# Redesigning a minibinder against an archaeal ArsR family transcriptional regulator

The target is an ArsR family transcriptional regulator from a *Candidatus* Woesearchaeota archaeon; the sequence shown may be one domain of it.

Target sequence: MSEKNAFLDVLGYNPQAKILDVLITGRRLEYSATGIIRAADIGRATFYKIFPHLLKQSLILLTKKIGNIQLYTINQKNPTVQHLIKLHGQILKGILEQHKQTEIETPETEQIIA

Starting minibinder sequence: QETIEELVREFRRFFKIFKKTLGYSESEEVQRSPPFKENLIYYFLELKGNYSEKEIDELAKKIAEELEKIEAKQ

A model of the two together, with the target as the first chain:
């Protein structure tokens, strides 16, 4: 059973895509490893097999250390990341446009769904 | 020219759609936190594409302030 996620529908429901989705969505934030694991909803062992590879590819940056905690963010200066962010934004725009069309055809349903 | 009130309304709609269609796994407490909301306000403004970076900084602050006022009433 898969959860609906428009970015993962395009890239696949795999751990690496889940990590990228979290970090691109929250690209103005800094995440600990535990924070990424929880937000991406992936196994801890799987995370530690994948994450060093993402760091070596310069897709993710270590931004700071606070005591023993290391914080990370997506590397927005990397051209590959810039294209991934554009793709993520384009997919989201498509979903937002769909909801505009549905709202026109189904007025005032927001109160019922809330 | 959109008003702050219009932008806040559009952002609240954006946030509802984001939660339903992107399956973001963060807890509700984190999703409602000021840093996470501010991050999403920036994303929302960037997707609109009508604003410079300076304008986005100014608008994001105003939108965040108005959202805090709305939540304080509840």
């Amino acid at each position: 059973m898969s959860e609906k996620n428009a970015f993962l529908d395009v890239l696949g429901y795999n751990p690496q895509a889940k990590i990228l989705d979290v970090l691109i969505t929250g690209r103005r934030l800094e995440y600990s490893a535990t924070g990424i694991i929880r937000a991406a909803d992936i196994g801890r062992a799987t995370f530690y097999k994948i994450f060093p590879h993402l760091l070596k590819q310069s897709l993710i940056l270590l931004t700071k250390k606070i005591g023993n905690i290391q914080l990370y963010t997506i590397n927005q200066k990397n051209p590959t990341v810039q294209h991934l962010i554009k793709l993520h934004g384009q997919i989201l725009k498509g979903i937002l446009e769909q909801h505009k069309q549905t709202e026109i055809e189904t007025p005032e349903t927001e109160q019922i769904i809330a | 020219q959109e008003t702050i009130e219009e932008l806040v309304r559009e952002f609240r709609r954006f946030f509802k759609i984001f939660k339903k269609t992107l399956g973001y796994s963060e807890s509700e407490e984190v999703q409602r936190s000021p840093p996470f909301k501010e991050n999403l306000i920036y994303y929302f403004l960037e997707l609109k594409g009508n604003y410079s970076e300076k304008e986005i900084d100014e608008l994001a602050k105003k939108i965040a302030e108005e959202l805090e006022k709305i939540e304080a009433k509840q």

No laboratory measurements stand behind what follows: the structures and the effects on binding are all computational predictions.

## 1. Phe14→Leu

Phe14 sat in the binder's first helix, with its ring against the target's Leu92 and Leu96. The change kept the position greasy but replaced the aromatic ring with a smaller, branched side chain.

For the Phe14→Leu variant, binding to the target probably deteriorated, so the parent sequence stayed as it was. Leu14 still reached target Leu96 but no longer Leu92. The likely reason is size: leucine offers less surface to cover both target leucines. Binder Arg13 also lost its hydrogen bond to the backbone of target His99.

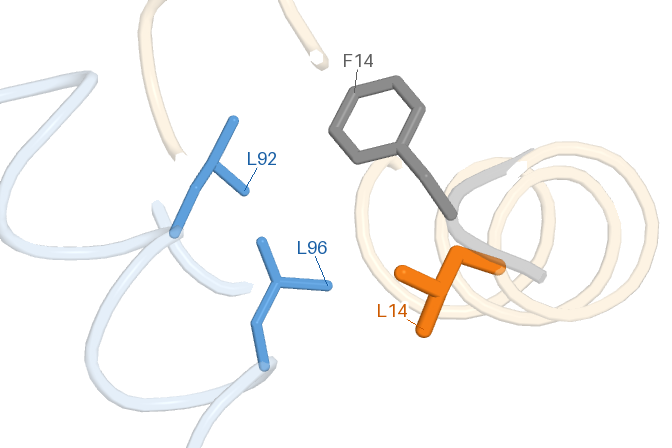
Close-up of Phe14→Leu with target residues Leu92 and Leu96; the old side chain is gray, the new one orange and the target's residues blue. The close-ups each come from a single predicted structure, whose polar contacts are dashed; the text goes by what most predictions agree on, which may be fewer bonds.

## 2. Leu22→Pro and Tyr43→Phe

Leu22, in helix 1 of the binder, lay against target Ala6 and Leu92, while its backbone hydrogen-bonded to target Asn5. Tyr43, in helix 3, covered target Arg27, His88, Gly89 and Leu92 and hydrogen-bonded to His88 and to the backbone of Gly89.

Relative to the running best, this pair was predicted to weaken the association with the target by a wide margin, and it was dropped. The model could not place either new residue reliably. Proline tends to disrupt a helix and has no backbone N–H to offer, which may have contributed, but the two changes cannot be separated here.

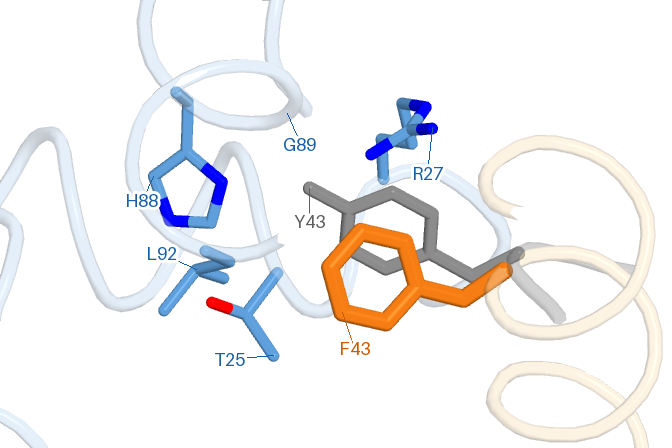
Close-up of Tyr43→Phe with target residues Thr25, Arg27, His88, Gly89 and Leu92.

## 3. Arg13→Glu and Glu26→Gln

Arg13, in helix 1, hydrogen-bonded to the backbone of target His99 and lay along target Lys100. Glu26, in the loop after that helix, rested against target Ala39.

With both changes in place, this binder was predicted to hold the target about as tightly as the running best, and the parent sequence was kept. Glu13 now lay near target Glu103, where like charges should repel, while Gln26 formed a hydrogen bond to target Tyr31. One effect may have offset the other, though the pair does not prove it.

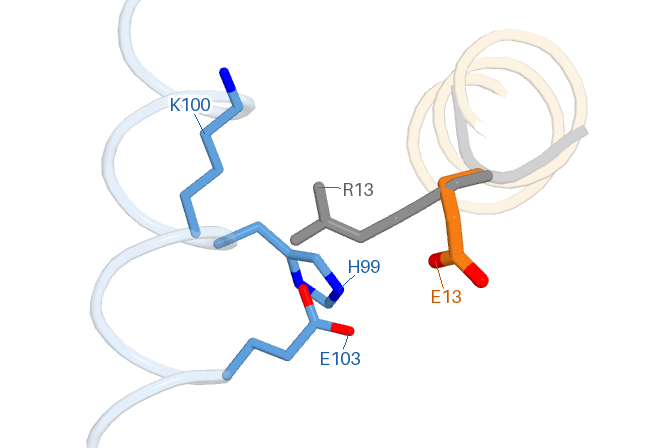
Close-up of Arg13→Glu with target residues His99, Lys100 and Glu103.

## 4. Lys20→Val and Glu46→Ile

Lys20, in helix 1, had no steady partner on the target. Glu46, in helix 3, formed salt bridges with target Arg27 and Arg28.

The double variant's affinity probably sank far below that of the parent sequence, which was retained. Ile46 made only slight contact with target Arg27, and Val20 only grazed target Lys4. Losing a negative charge opposite two arginines is a plausible cause, although the change at position 20 came with it.

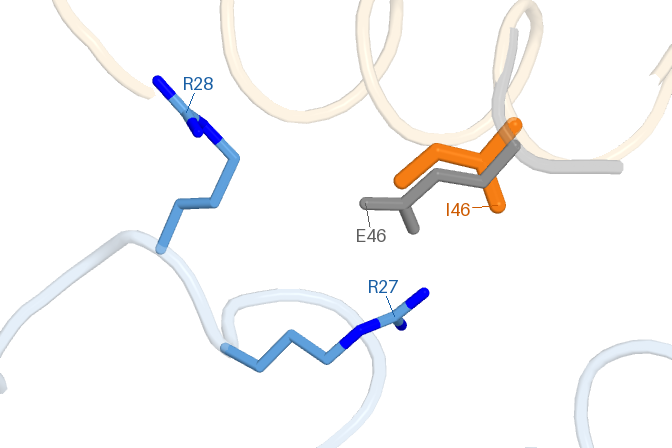
Close-up of Glu46→Ile with target residues Arg27 and Arg28.

## 5. Asn39→Thr

Asn39, in helix 3, hydrogen-bonded through its side chain to the backbone of target Thr25 and Arg28, and it also nestled against Gly26, Arg28 and Leu29 of the target.

When Asn39→Thr was applied, contact with the target was expected to weaken, and the design was not carried forward. Thr39 kept only its contact with target Arg28. Threonine is polar too, but it lacks asparagine's amide group, which probably explains the missing hydrogen bonds.

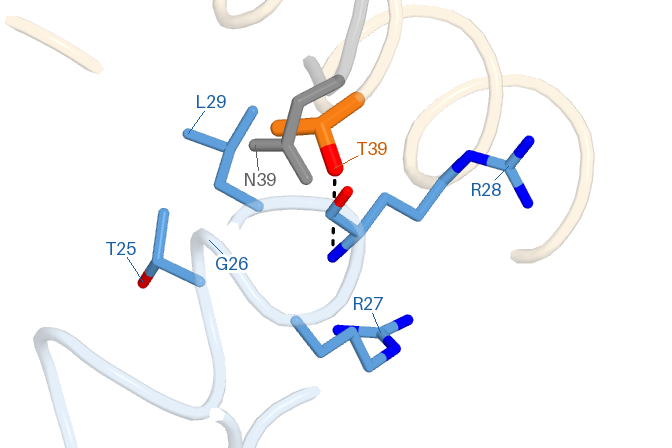
Close-up of Asn39→Thr with target residues Thr25, Gly26, Arg27, Arg28 and Leu29.

## 6. Lys16→Ile

Lys16 lay in helix 1 without a steady contact on the target. The change removed its positive charge and put a greasy side chain there.

For the Lys16→Ile variant, binding to the target probably persisted unchanged, and the parent sequence stayed in place. Ile16 found no steady partner either, which fits the flat result. Nearby contacts were reshuffled: binder Arg13 exchanged its hydrogen bond to the His99 backbone for a salt bridge with target Glu110.

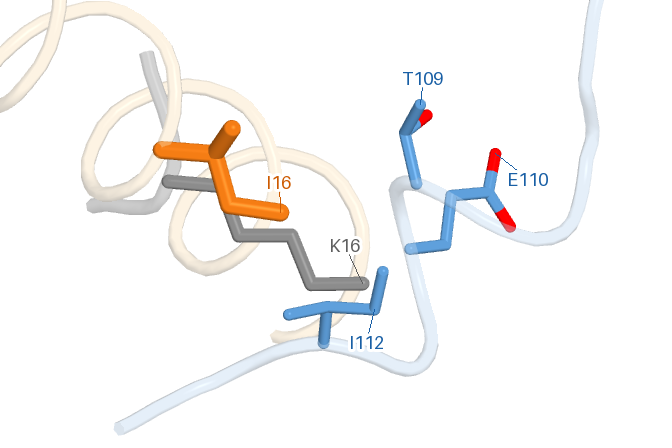
Close-up of Lys16→Ile with target residues Thr109, Glu110 and Ile112.

## 7. Leu47→Tyr

Leu47, in helix 3, rested against target Gly89, Leu92 and Lys93. Tyrosine is bulkier and carries a hydroxyl group.

Relative to the running best, Leu47→Tyr was predicted to weaken the association with the target, and it was set aside. Tyr47 touched target Lys93 and Leu96 but gave up Gly89 and Leu92. The larger ring probably did not fit the space that leucine had filled.

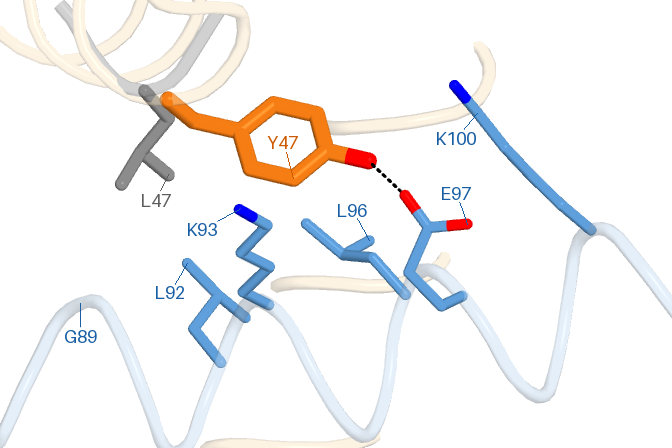
Close-up of Leu47→Tyr with target residues Gly89, Leu92, Lys93, Leu96, Glu97 and Lys100.

## 8. Glu26→Phe

Glu26, in the loop after helix 1, still touched only target Ala39. The change swapped a charged side chain for a large aromatic one.

With Glu26→Phe, this binder was predicted to bind the target more tightly, and the design became the new parent sequence. Phe26 settled against target Val22 and Thr25, and the binder as a whole shifted on the target's surface. Burying a greasy ring beside these residues probably paid better than the glutamate's limited contact. In the new arrangement, binder Arg13 paired with target Glu103.

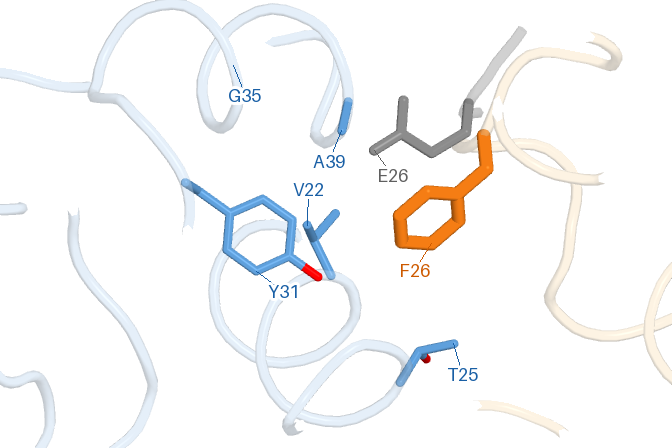
Close-up of Glu26→Phe with target residues Val22, Thr25, Tyr31, Gly35 and Ala39.

## 9. Arg13→Gln and Asn39→Leu

In the new parent sequence, Arg13 formed a salt bridge with target Glu103. Asn39 hydrogen-bonded to the backbone of target Thr25, Arg27 and Arg28 and lay against Gly26, Arg28 and Leu29.

The double variant's affinity probably sank far below the running best, and neither change was kept. Gln13 made only faint contact with Glu103. Leu39 still touched target Gly26 and Leu29 but could not hydrogen-bond through its side chain. Both losses are plausible contributors, and the pair does not show which mattered more.

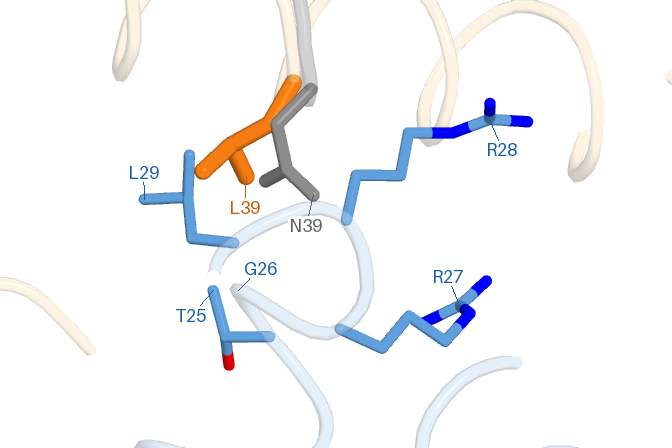
Close-up of Asn39→Leu with target residues Thr25, Gly26, Arg27, Arg28 and Leu29.

## 10. Tyr24→Gln and Tyr43→Phe

Tyr24, near the end of helix 1, lay against target Glu3 and Asn5. Tyr43 still covered target Arg27, His88, Gly89 and Leu92, with hydrogen bonds to His88 and the Gly89 backbone.

When these changes were applied together, contact with the target was expected to weaken, and the parent sequence was kept. Gln24 retained Glu3 but not Asn5. Phe43 kept its place against Arg27, His88 and Leu92 but lost both hydrogen bonds, as expected without the hydroxyl. That loss may explain the drop, with position 24 as a possible contributor.

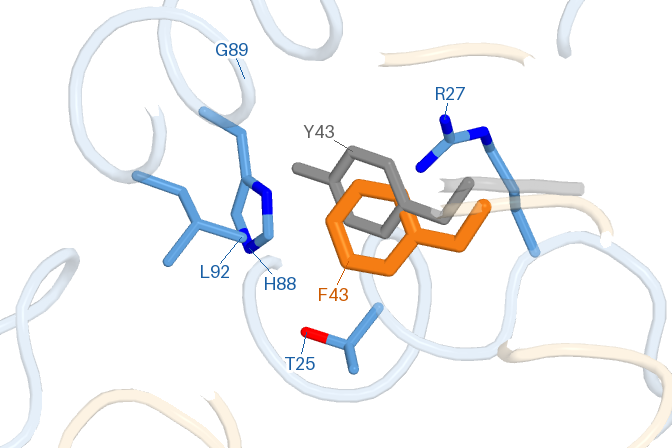
Close-up of Tyr43→Phe with target residues Thr25, Arg27, His88, Gly89 and Leu92.

## 11. Arg13→Tyr and Lys20→Glu

Arg13 was still paired with target Glu103, and Lys20 made only slight contact with target Lys4.

For this double variant, binding to the target probably persisted unchanged, so nothing was carried forward. Tyr13 lightly touched target Leu96, His99 and Lys100, while Glu20 just reached His99. The new aromatic contacts may have made up for the lost salt bridge, but they were weak.

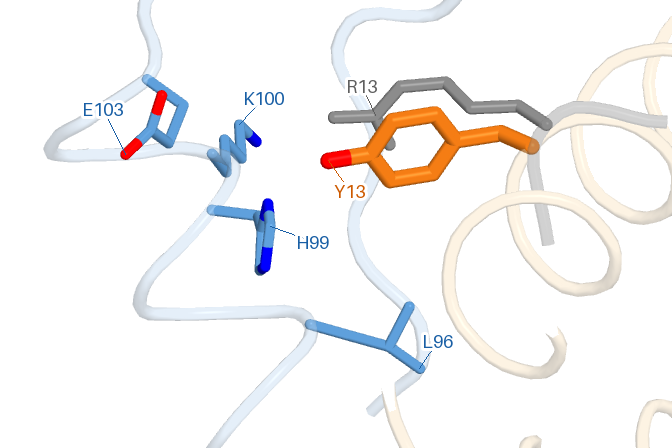
Close-up of Arg13→Tyr with target residues Leu96, His99, Lys100 and Glu103.

## 12. Phe36→Leu

Phe36, in helix 3, had only marginal contact with target Leu29. The change kept the side chain greasy but made it smaller and removed the ring.

Relative to the running best, Phe36→Leu was predicted to weaken the association with the target severely, and it was rejected. Leu36 actually sat more firmly against Leu29, so its own contact does not explain the result. Elsewhere, binder Leu22 lost target His88 and Tyr43 lost Gly89. Phe36 may matter more to the binder's own packing than to direct contact.

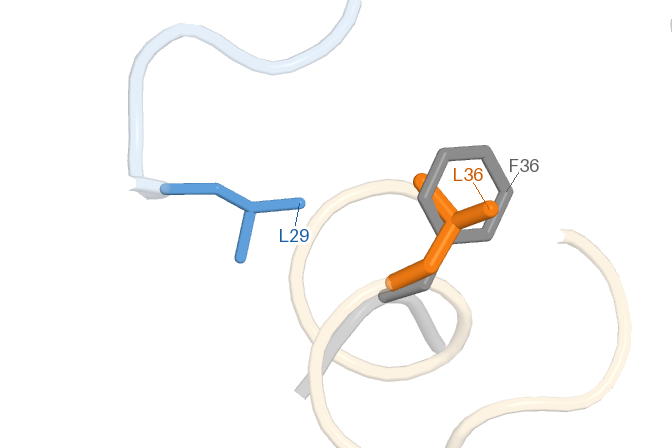
Close-up of Phe36→Leu with target residue Leu29.

## 13. Arg13→Phe and Tyr24→Gly

Arg13 held its salt bridge with target Glu103, and Tyr24 lay against target Glu3 and Asn5. The two changes added a ring at one position and removed one at the other.

With both in place, this binder was predicted to bind the target more tightly, and the design became the new parent sequence. Phe13 spread across target Leu96, His99, Lys100 and Glu103, while Gly24 kept only a trace of contact with Glu3. Binder Lys16 now paired with Glu103. The broad aromatic contact is the likelier source of the gain, but the changes were not tested apart.

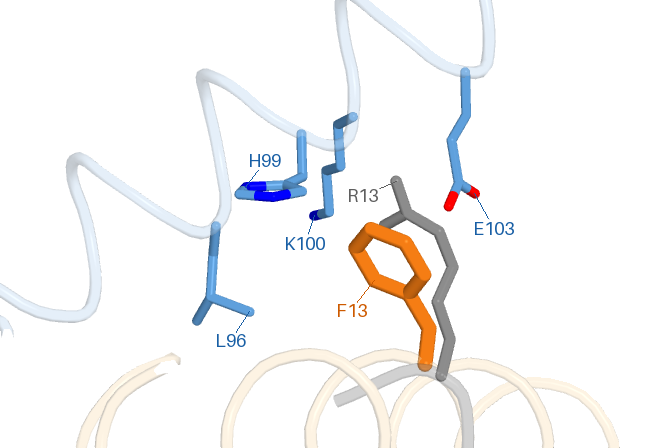
Close-up of Arg13→Phe with target residues Leu96, His99, Lys100 and Glu103.

## 14. Tyr42→Asp and Tyr43→Asp

Tyr42, in helix 3, lay against target Arg28. Beside it, Tyr43 covered target Arg27, His88, Gly89 and Leu92 and hydrogen-bonded to His88.

The double variant's affinity probably sank far below the running best, and the parent sequence stood. The aspartates formed salt bridges, Asp42 with Arg28 and Asp43 with Arg27, but Asp43 left His88, Gly89 and Leu92 uncovered. The binder also shifted, and Thr21 lost its contacts with target Ala6 and Ile95. The added charge pairs probably could not replace the lost aromatic surface.

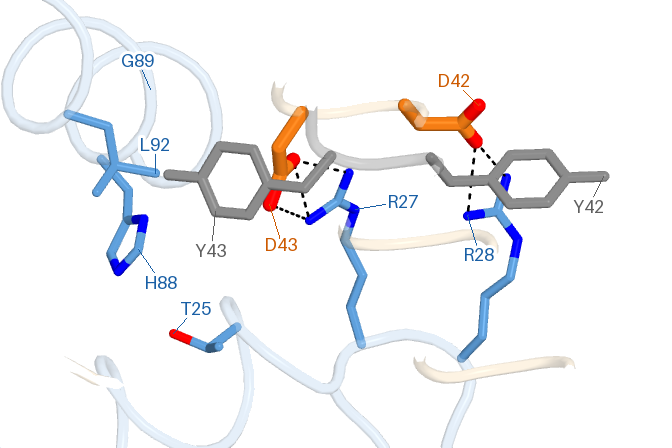
Close-up of Tyr42→Asp and Tyr43→Asp with target residues Thr25, Arg27, Arg28, His88, Gly89 and Leu92.

## 15. Leu22→Met

Leu22, in helix 1, now rested against target His88 and Leu92. Methionine is also greasy, but longer and more flexible.

When Leu22→Met was applied, contact with the target was expected to weaken, and leucine was kept. Met22 touched target Ala6 and His88, and its backbone hydrogen-bonded to Asn5, but Leu92 was lost. Binder Ser25 also lost its hydrogen bond to the Ala39 backbone. The more compact leucine probably suits this spot better.

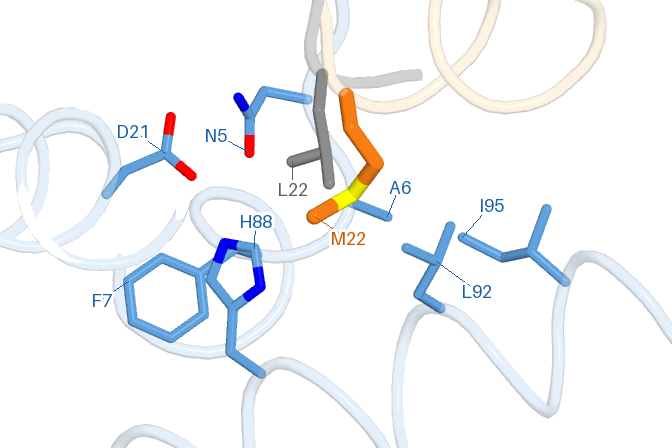
Close-up of Leu22→Met with target residues Asn5, Ala6, Phe7, Asp21, His88, Leu92 and Ile95.

## 16. Ile17→Met and Glu46→Gln

Ile17, in helix 1, lay against target Leu96 and His99. Glu46, in helix 3, formed a salt bridge with target Arg27.

For this double variant, binding to the target probably deteriorated badly, and neither change was adopted. Met17 touched the same two target residues as before. Gln46 kept a hydrogen bond to Arg27 but no longer carried a charge to pair with it. That loss may have contributed, yet the contacts alone hardly account for so large a drop.

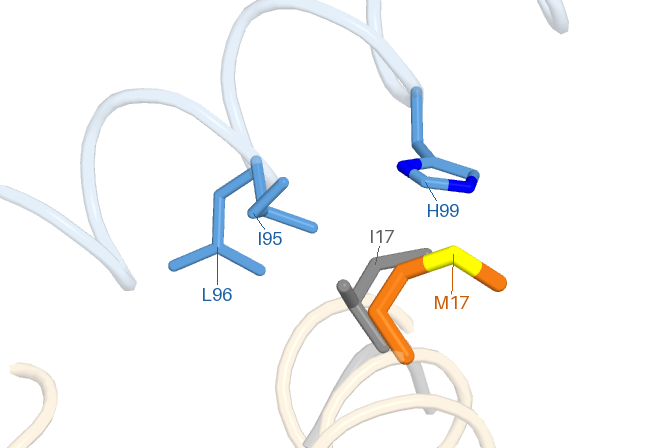
Close-up of Ile17→Met with target residues Ile95, Leu96 and His99.

## 17. Val30→Glu and Asn50→Gly

Val30, in helix 2, and Asn50, in a loop, both lacked steady contact with the target.

Relative to the running best, this pair was predicted to strengthen the association with the target, and it was carried forward. Glu30 only brushed target Tyr31, and Gly50 touched nothing. Elsewhere, binder Phe26 gained contact with Tyr31, and Tyr43 gained a hydrogen bond to the His88 backbone. Why these two changes would bring that about is not clear from the contacts.

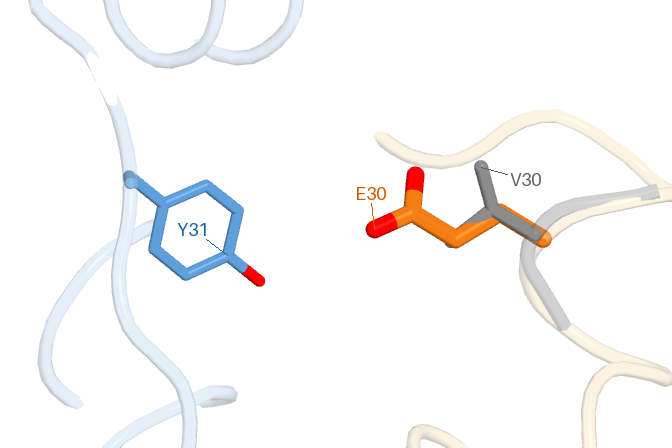
Close-up of Val30→Glu with target residue Tyr31.

## The final design

The last design was the best overall. It carried Arg13→Phe, Tyr24→Gly, Glu26→Phe, Val30→Glu and Asn50→Gly, and its predicted binding was far better than that of the starting sequence.

Final minibinder sequence: QETIEELVREFRFFFKIFKKTLGGSFSEEEQRSPPFKENLIYYFLELKGGYSEKEIDELAKKIAEELEKIEAKQ

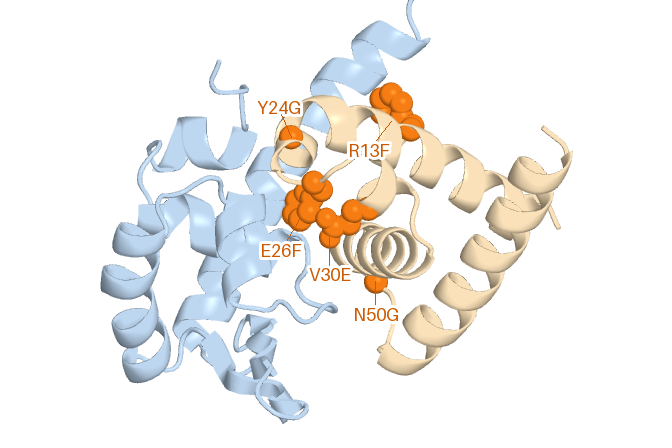
The whole final complex, with the target pale blue, the binder pale orange and the side chains that differ from the start shown as orange spheres.

## What this target wants from a binder

The predictions favor a greasy, partly aromatic face on binder helix 1, set against the target helix that runs from His88 to Glu103. Position 14 favors phenylalanine over leucine, and position 22 favors leucine over methionine. Position 13 seems to welcome phenylalanine, although that gain came together with Tyr24→Gly, and tyrosine there, also in a pair, brought no gain. At position 26, phenylalanine was favored on its own evidence, reaching target Val22 and Thr25.

Helix 3 needs more specific chemistry. Asparagine at position 39 suits the exposed backbone of target Thr25 to Arg28; threonine did worse alone, and leucine did much worse in a pair. Position 43 favors tyrosine, which combines a broad ring with hydrogen bonding at His88, though every replacement there was tested alongside another change. Position 46 probably wants glutamate facing target Arg27 and Arg28, with the same caveat. Position 47 favors leucine over the bulkier tyrosine, and Phe36 is best left alone despite its small direct contact.

The predictions advise against trading aromatic surface for charge at positions 42 and 43, and they give reason for caution about proline at position 22. Position 16 tolerated the loss of its lysine in the starting design. The gain from Val30→Glu with Asn50→Gly is a reminder that changes outside the main contacts can matter, even when the contacts do not say why.